Substitutions in a minibinder against Som1

The starting design is a 91-residue minibinder that lays its first and third helices against the strands of mitochondrial export protein Som1, from leotiomyceta. Its loops extend the interface by pairing with the target's backbone.

Target sequence: MAPLTAAFPPSKLEEQIQYLPNGRRRKQPVNLKECELKELVQYKCDLDGPKEDPKSKVQCEPILRLFRKCANGLTVETTSWEAESC

Starting design: QLSLSAIYDSYMNALLAEYGEVIYPESFDKNKPKEYKTHKGSYKKFDKRIFRRHVRRMVRALRKEGYLLTKENIRELKRMLKEMLLQLLNQ

In silico complex, binder last:
């Protein structure tokens, strides 16, 4: 049984975004450069001490992620793509 | 076995998958190969029931792995998840 979503490597990002989740090609091509660039702060959280120590505290570091929001409603995480397109 | 960071990321990704058509990598760890997946969720705006469910499951998973979770630590994790989700939804 095939999974609900198929995984793909970053090198296939521009190709794979042309397909709907059901596997059919979109009638309107997606051009990421024309999609609106958005910034999103994601957090990477971990504990600063032993997991069984009540004095241990959650510490979270912000990570900047870049997304492109397209007119057709598709949102794509593009942090690596933006860096490599330069 | 599983770190807090790995469990947090897993439930963060599961929460994000509930919202809209989104293509993003399943791992944000710089030392792991990134694979992208397409997600199509049913929700366009913040839904407190879905959010609470994911937080509850994350807390249970952390406790199963032996983490002693204070109320302060749970509150911080919840705050970080909500802040990120609201940014993605653009309110």
């Amino acid at each position: 049984m095939a999974p609900l979503t198929a995984a793909f490597p970053p090198s296939k990002l521009e190709e794979q975004i042309q397909y709907l989740p059901n596997g059919r090609r979109r009638k309107q091509p997606v051009n990421l450069k024309e999609c609106e660039l958005k910034e999103l702060v994601q957090y990477k959280c971990d504990l600063d001490g032993p997991k069984e120590d009540p004095k241990s505290k959650v510490q979270c570091e912000p990570i900047l992620r870049l997304f492109r929001k397209c007119a057709n409603g598709l949102t794509v995480e593009t942090t690596s793509w933006e860096a490599e397109s330069c | 076995q599983l770190s807090l960071s790995a469990i947090y990321d897993s439930y963060m990704n599961a929460l994000l998958a509930e919202y809209g058509e989104v293509i993003y990598p399943e791992s944000f760890d710089k030392n792991k190969p990134k694979e992208y997946k397409t997600h199509k969720g049913s929700y366009k705006k913040f839904d407190k029931r879905i959010f609470r469910r994911h937080v509850r499951r994350m807390v249970r998973a952390l406790r199963k792995e032996g983490y002693l979770l204070t109320k302060e630590n749970i509150r911080e994790l919840k705050r970080m998840l909500k802040e990120m989700l609201l940014q993605l939804l653009n309110q």

All structures here are modelled, and every statement about binding is a prediction from the modelled interface, not a measurement. Each round makes substitutions in the template, the best binder so far, and is compared with it.

Round 1 combines Lys34Tyr and Leu88Phe, and predicted affinity is higher. The loop lysine only grazes the target, whereas the tyrosine pairs with the backbone of target Phe8, rests against Pro10 and Ser80, and hydrogen bonds to Glu77. In helix 3, Phe88 keeps target Leu40 and exchanges Phe67 for Thr75. Either change may be responsible, and both enter the template.

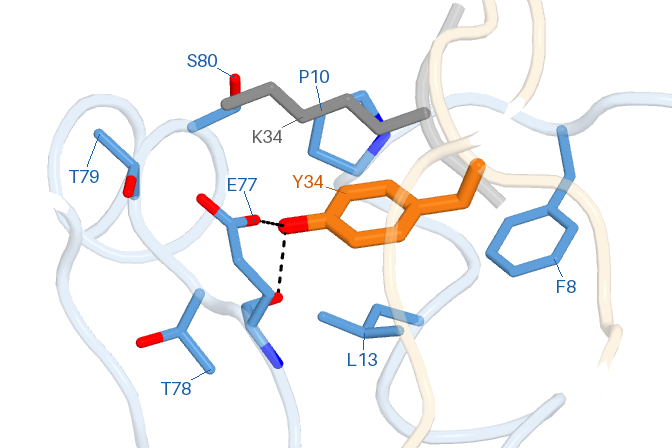
Lys34Tyr near target Phe8, Pro10, Glu77 and Ser80, with the old side chain overlaid in gray, the new one in orange and target residues in blue. Only one of the repeated predictions is pictured each time, with dashes for its possible hydrogen bonds; the text goes by what most predictions agree on, which may be fewer bonds.

Round 2 tries Ile23Phe, which leaves predicted binding about the same. Both loop residues touch target Ile17, Leu74 and Val76 and pair with the backbone of Thr75 and Glu77. The ring also reaches target Phe8 and Gln16, to no evident benefit, so isoleucine stays.

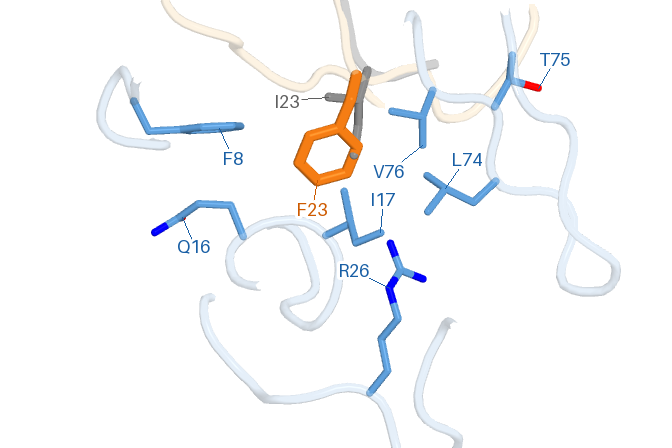
Ile23Phe among target Phe8, Gln16, Ile17, Leu74 and Val76.

With Leu68Glu and Phe88Val, the round 3 variant is predicted to bind worse. Loop residue 68 keeps its backbone bond to target Lys51 but loses Pro54, while the small valine holds target Leu40 without reaching Thr75. Reduced nonpolar contact at either site could explain the result.

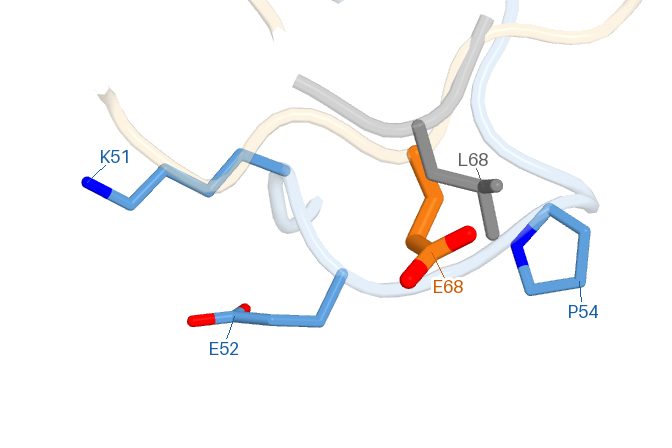
Leu68Glu beside target Lys51, Glu52 and Pro54.

Round 4 pairs Leu4Ile with Tyr34Asp, and the predicted effect is negative. In helix 1, leucine spans target Cys45, Asp46 and Leu47, but isoleucine, which branches nearer the backbone, meets only Asp46. Aspartate gives up the tyrosine's hydrogen bonds. The two losses cannot be separated here.

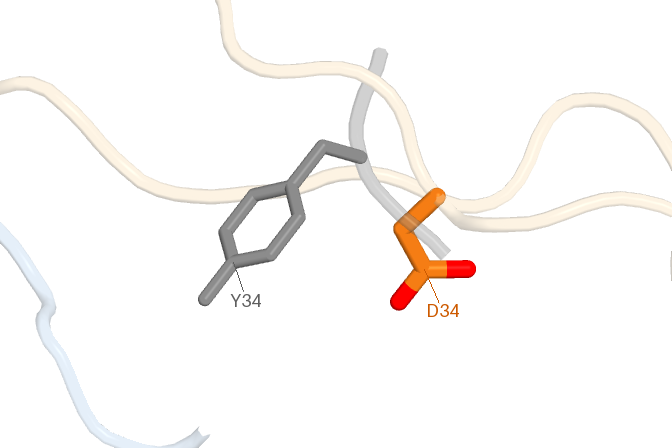
Tyr34Asp, with no target residue near enough to draw.

Tyr34Pro and Met80Phe, in round 5, have a neutral predicted effect and are not kept. Proline also forfeits the tyrosine's hydrogen bonds, and Phe80 in helix 3 retains target Tyr43 and Cys60 but not Cys45. Tyr34 may be dispensable, or gains elsewhere, such as a salt bridge from binder Glu72 to target Lys57, may compensate.

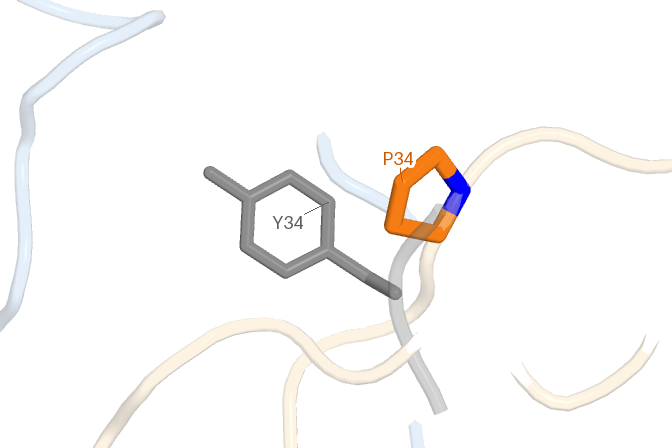
Tyr34Pro, with no target residue in drawing range.

Round 6 introduces Glu21Leu and Ile23Ser, and the design is predicted to bind better. Glu21 forms a salt bridge with target Arg26, whereas leucine lies against target Phe67, Thr75, Val76 and Glu77. Serine lets go of the isoleucine's contacts, and binder Val22 takes over backbone pairing with target Thr75. The loop seems to settle differently along the strand, sheltering the leucine. Both substitutions are carried forward.

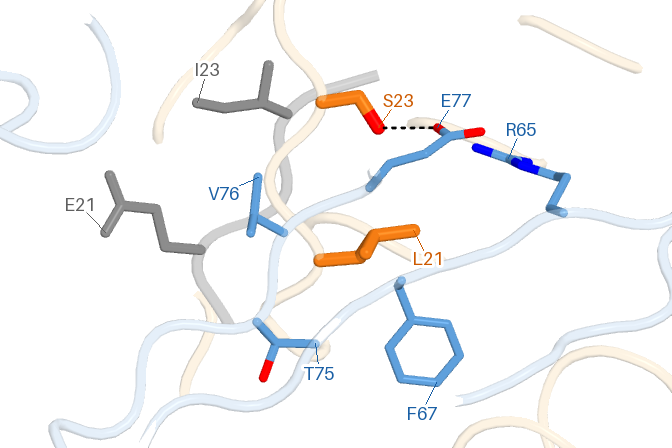
Glu21Leu and Ile23Ser with target Arg65, Phe67, Thr75, Val76 and Glu77.

In round 7, Met84Thr has a positive predicted effect and joins the template. Both helix 3 residues contact target Leu40 and Gln42, but threonine adds a hydrogen bond to the backbone of Val41. Binder Glu83 also gains one to target Tyr43. A short hydroxyl side chain plausibly suits this spot because it can satisfy an exposed backbone group on the strand.

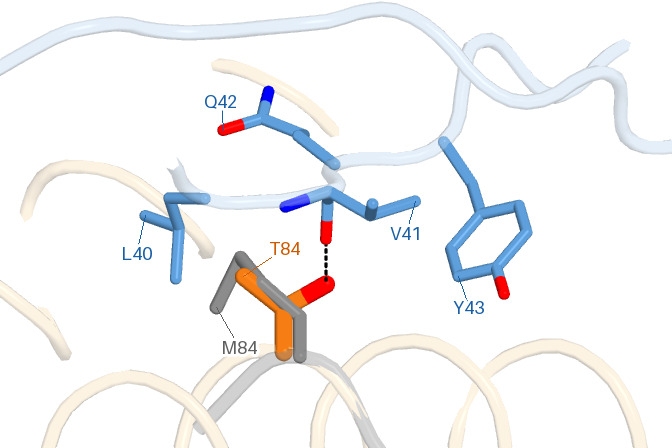
Met84Thr against target Leu40, Val41, Gln42 and Tyr43.

Round 8 makes Leu2Lys and Leu21Glu, and predicted affinity is lower. Neither residue at position 2 has a lasting contact. Glu21 recovers its salt bridge to target Arg26, but the binder shifts, and its residues 21, 88 and 91 all leave target Phe67. The contacts point to position 21 as the likelier cause.

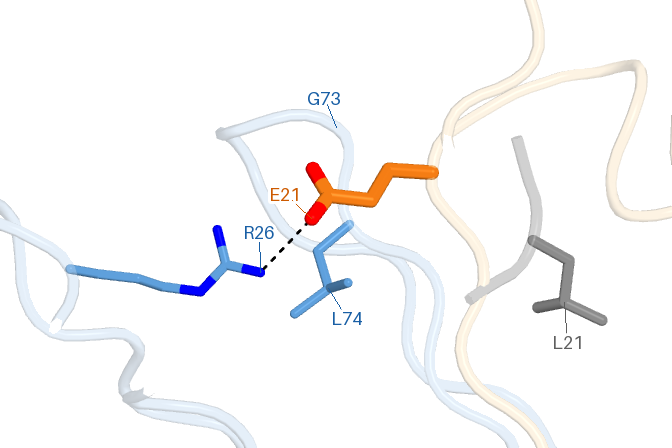
Leu21Glu near target Arg26, Gly73 and Leu74.

Ser23Ile, in round 9, makes no clear difference to predicted affinity, and serine stays. Although the binder moves, either residue only brushes target Arg65 and Glu77. This suggests that the gain in round 6 comes from Leu21.

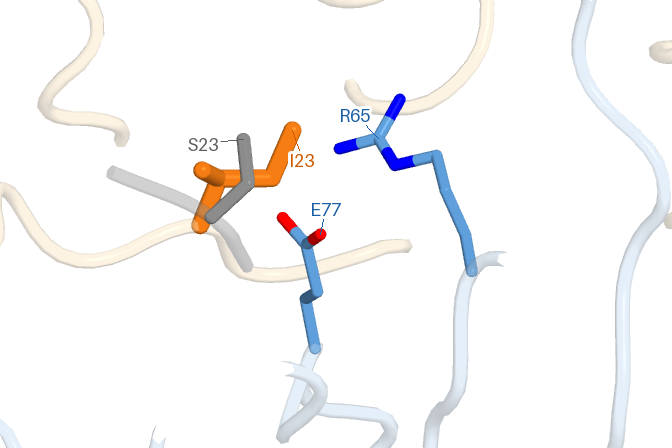
Ser23Ile near target Arg65 and Glu77.

Round 10 combines Leu16Phe and Glu76Arg, with a negative predicted effect. Residue 16 in helix 1 touches target Leu40 either way. In helix 3, arginine keeps target Val58 and bonds to its backbone, but brings a positive charge close to Lys57. Repulsion may contribute, as may binder Glu83 losing target Tyr43 when the pose changes.

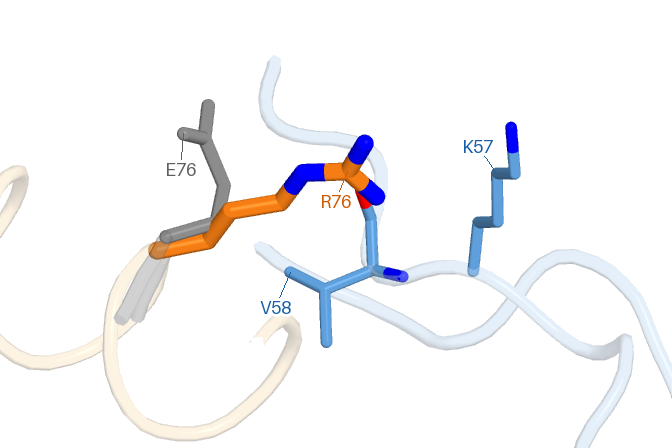
Glu76Arg beside target Lys57 and Val58.

Tyr24Phe and Tyr36Ile leave predicted binding level in round 11, and neither is adopted. Ile36 withdraws from target Phe8 and Leu13, while residue 24, previously almost free of the target, moves onto them. One loop residue appears to stand in for the other on this nonpolar patch.

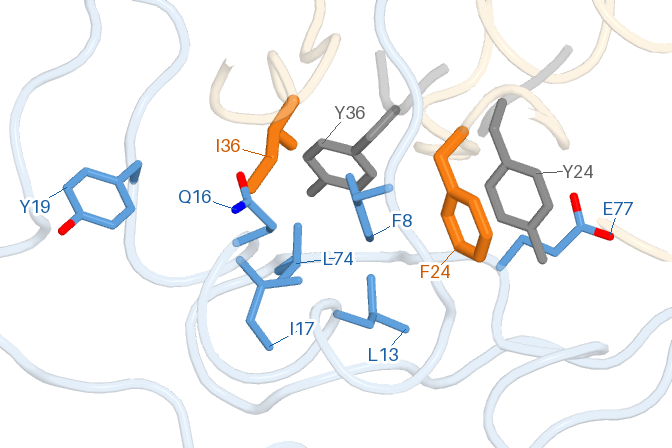
Tyr24Phe and Tyr36Ile with target Phe8, Leu13, Gln16 and Glu77.

Round 12 tests Tyr24Leu, and predicted affinity is essentially unchanged. The tyrosine only skims target Glu77, whereas leucine reaches Phe8, Leu13 and Val76 in a shifted pose. The contacts do not explain why this brings no gain. The template keeps Tyr24.

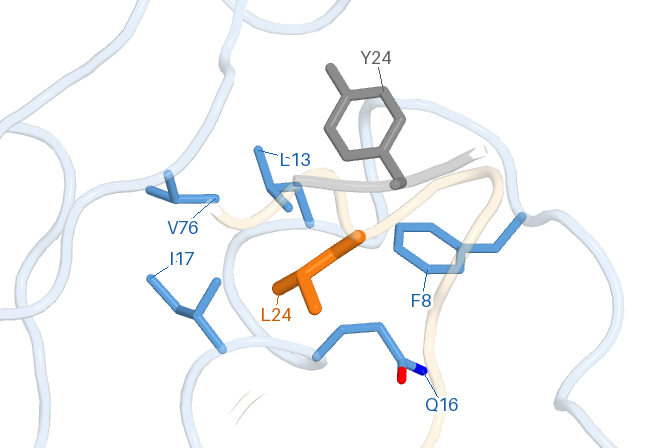
Tyr24Leu among target Phe8, Leu13 and Val76.

In round 13, Glu65Asp and Gln87Phe give a variant predicted to bind about as well as the template, which stands. Residue 65 in helix 2 keeps its backbone hydrogen bond to target Lys51. In helix 3, Phe87 trades a hydrogen bond to the backbone of target Val41 for broader contact along Glu39, Leu40 and Val41, perhaps an even exchange.

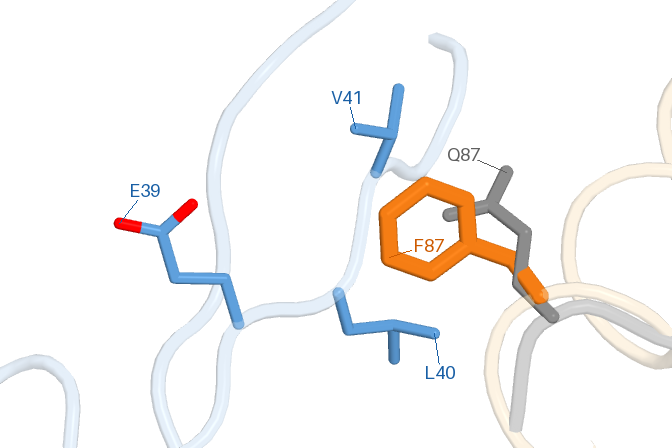
Gln87Phe along target Glu39, Leu40 and Val41.

Round 14 brings Leu4Glu and Tyr34Trp, and the variant is predicted to bind worse. Glu4 bonds to the backbone of target Leu47, but gives up the leucine's nonpolar contacts with Cys45 and Leu47 and sits near the like charge of Asp46. Tyr34 is only loosely engaged in this template, and tryptophan finds target Thr5 and Ala6. Position 4 is the more plausible cause, though it is not isolated.

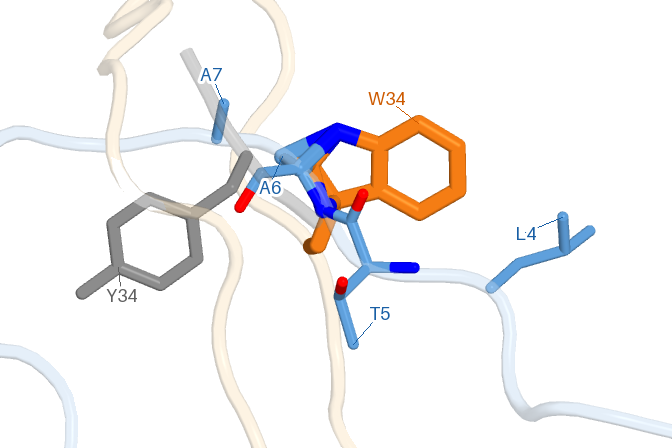
Tyr34Trp near target Leu4, Thr5, Ala6 and Ala7.

Leu77Trp and Glu83Phe, both in helix 3, lower predicted affinity in round 15. Leucine touches target Cys45 and Val58, while tryptophan keeps only Val58. Phe83 contacts target Val41 and Tyr43 but cannot hydrogen bond to the tyrosine as glutamate does. Binder Thr70 and Asn73 also lose contacts, possibly because the bulky indole disturbs the fit nearby.

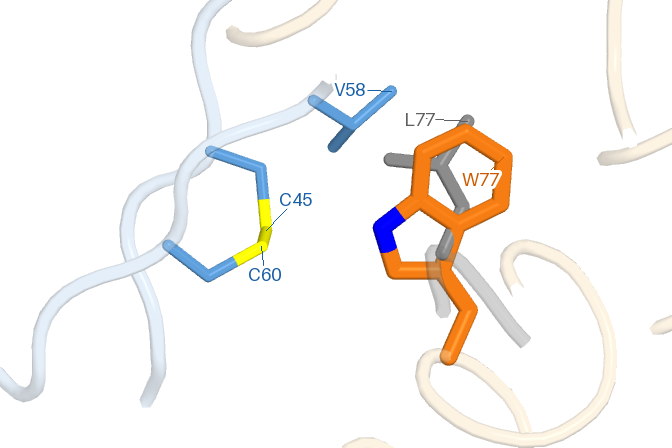
Leu77Trp with target Cys45, Val58 and Cys60.

Round 16 makes Leu21Glu alone, and the predicted effect is negative. As in round 8, the salt bridge to target Arg26 returns, binder Val22 loses its pairing with target Thr75, and binder residues 21, 88 and 91 come off target Phe67. The charge pair appears to be worth less than the nonpolar cluster it displaces.

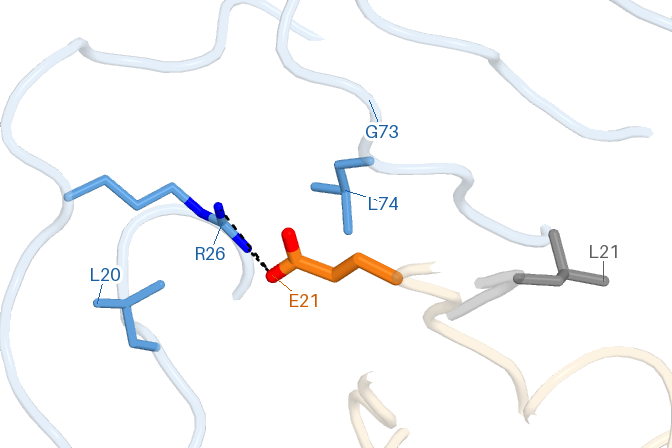
Leu21Glu near target Leu20, Arg26, Gly73 and Leu74.

The best design overall is the template from round 7, carrying Glu21Leu, Ile23Ser, Lys34Tyr, Met84Thr and Leu88Phe. It is predicted to bind far better than the start.

Final design: QLSLSAIYDSYMNALLAEYGLVSYPESFDKNKPYEYKTHKGSYKKFDKRIFRRHVRRMVRALRKEGYLLTKENIRELKRMLKETLLQFLNQ

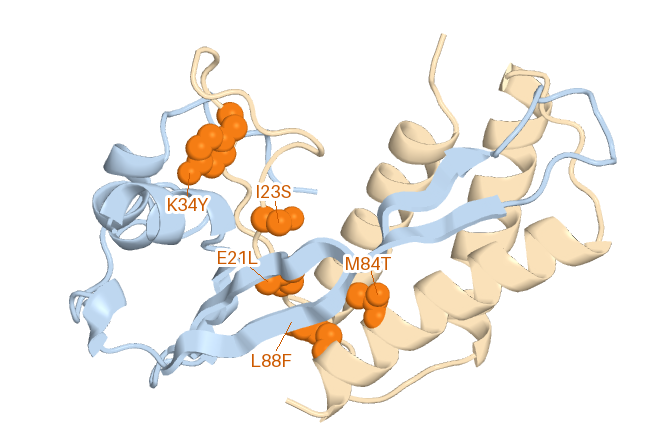
The final complex, with the target in pale blue, the binder in pale orange and side chains that differ from the start as orange spheres.

Against Som1, the predictions favor a binder that covers nonpolar strand residues while hydrogen bonding to the neighbouring backbone. The clearest preferences are leucine at binder position 21, against target Phe67 and Val76, and threonine at 84, bonded to the backbone of target Val41. Binder Phe88 shares the Phe67 patch, and binder residues 22 and 68 anchor the loops by backbone pairing.

Less certainly, since the evidence comes from paired substitutions, the predictions favor leucines at binder positions 4, 68 and 77 and a hydrogen-bonding partner for target Tyr43 at 83. Binder positions 23, 24, 36 and 87 tolerate the changes tried. Features to avoid are glutamate at 21 and, probably, an acid near target Asp46, a positive charge near target Lys57 and a bulky ring at binder position 77.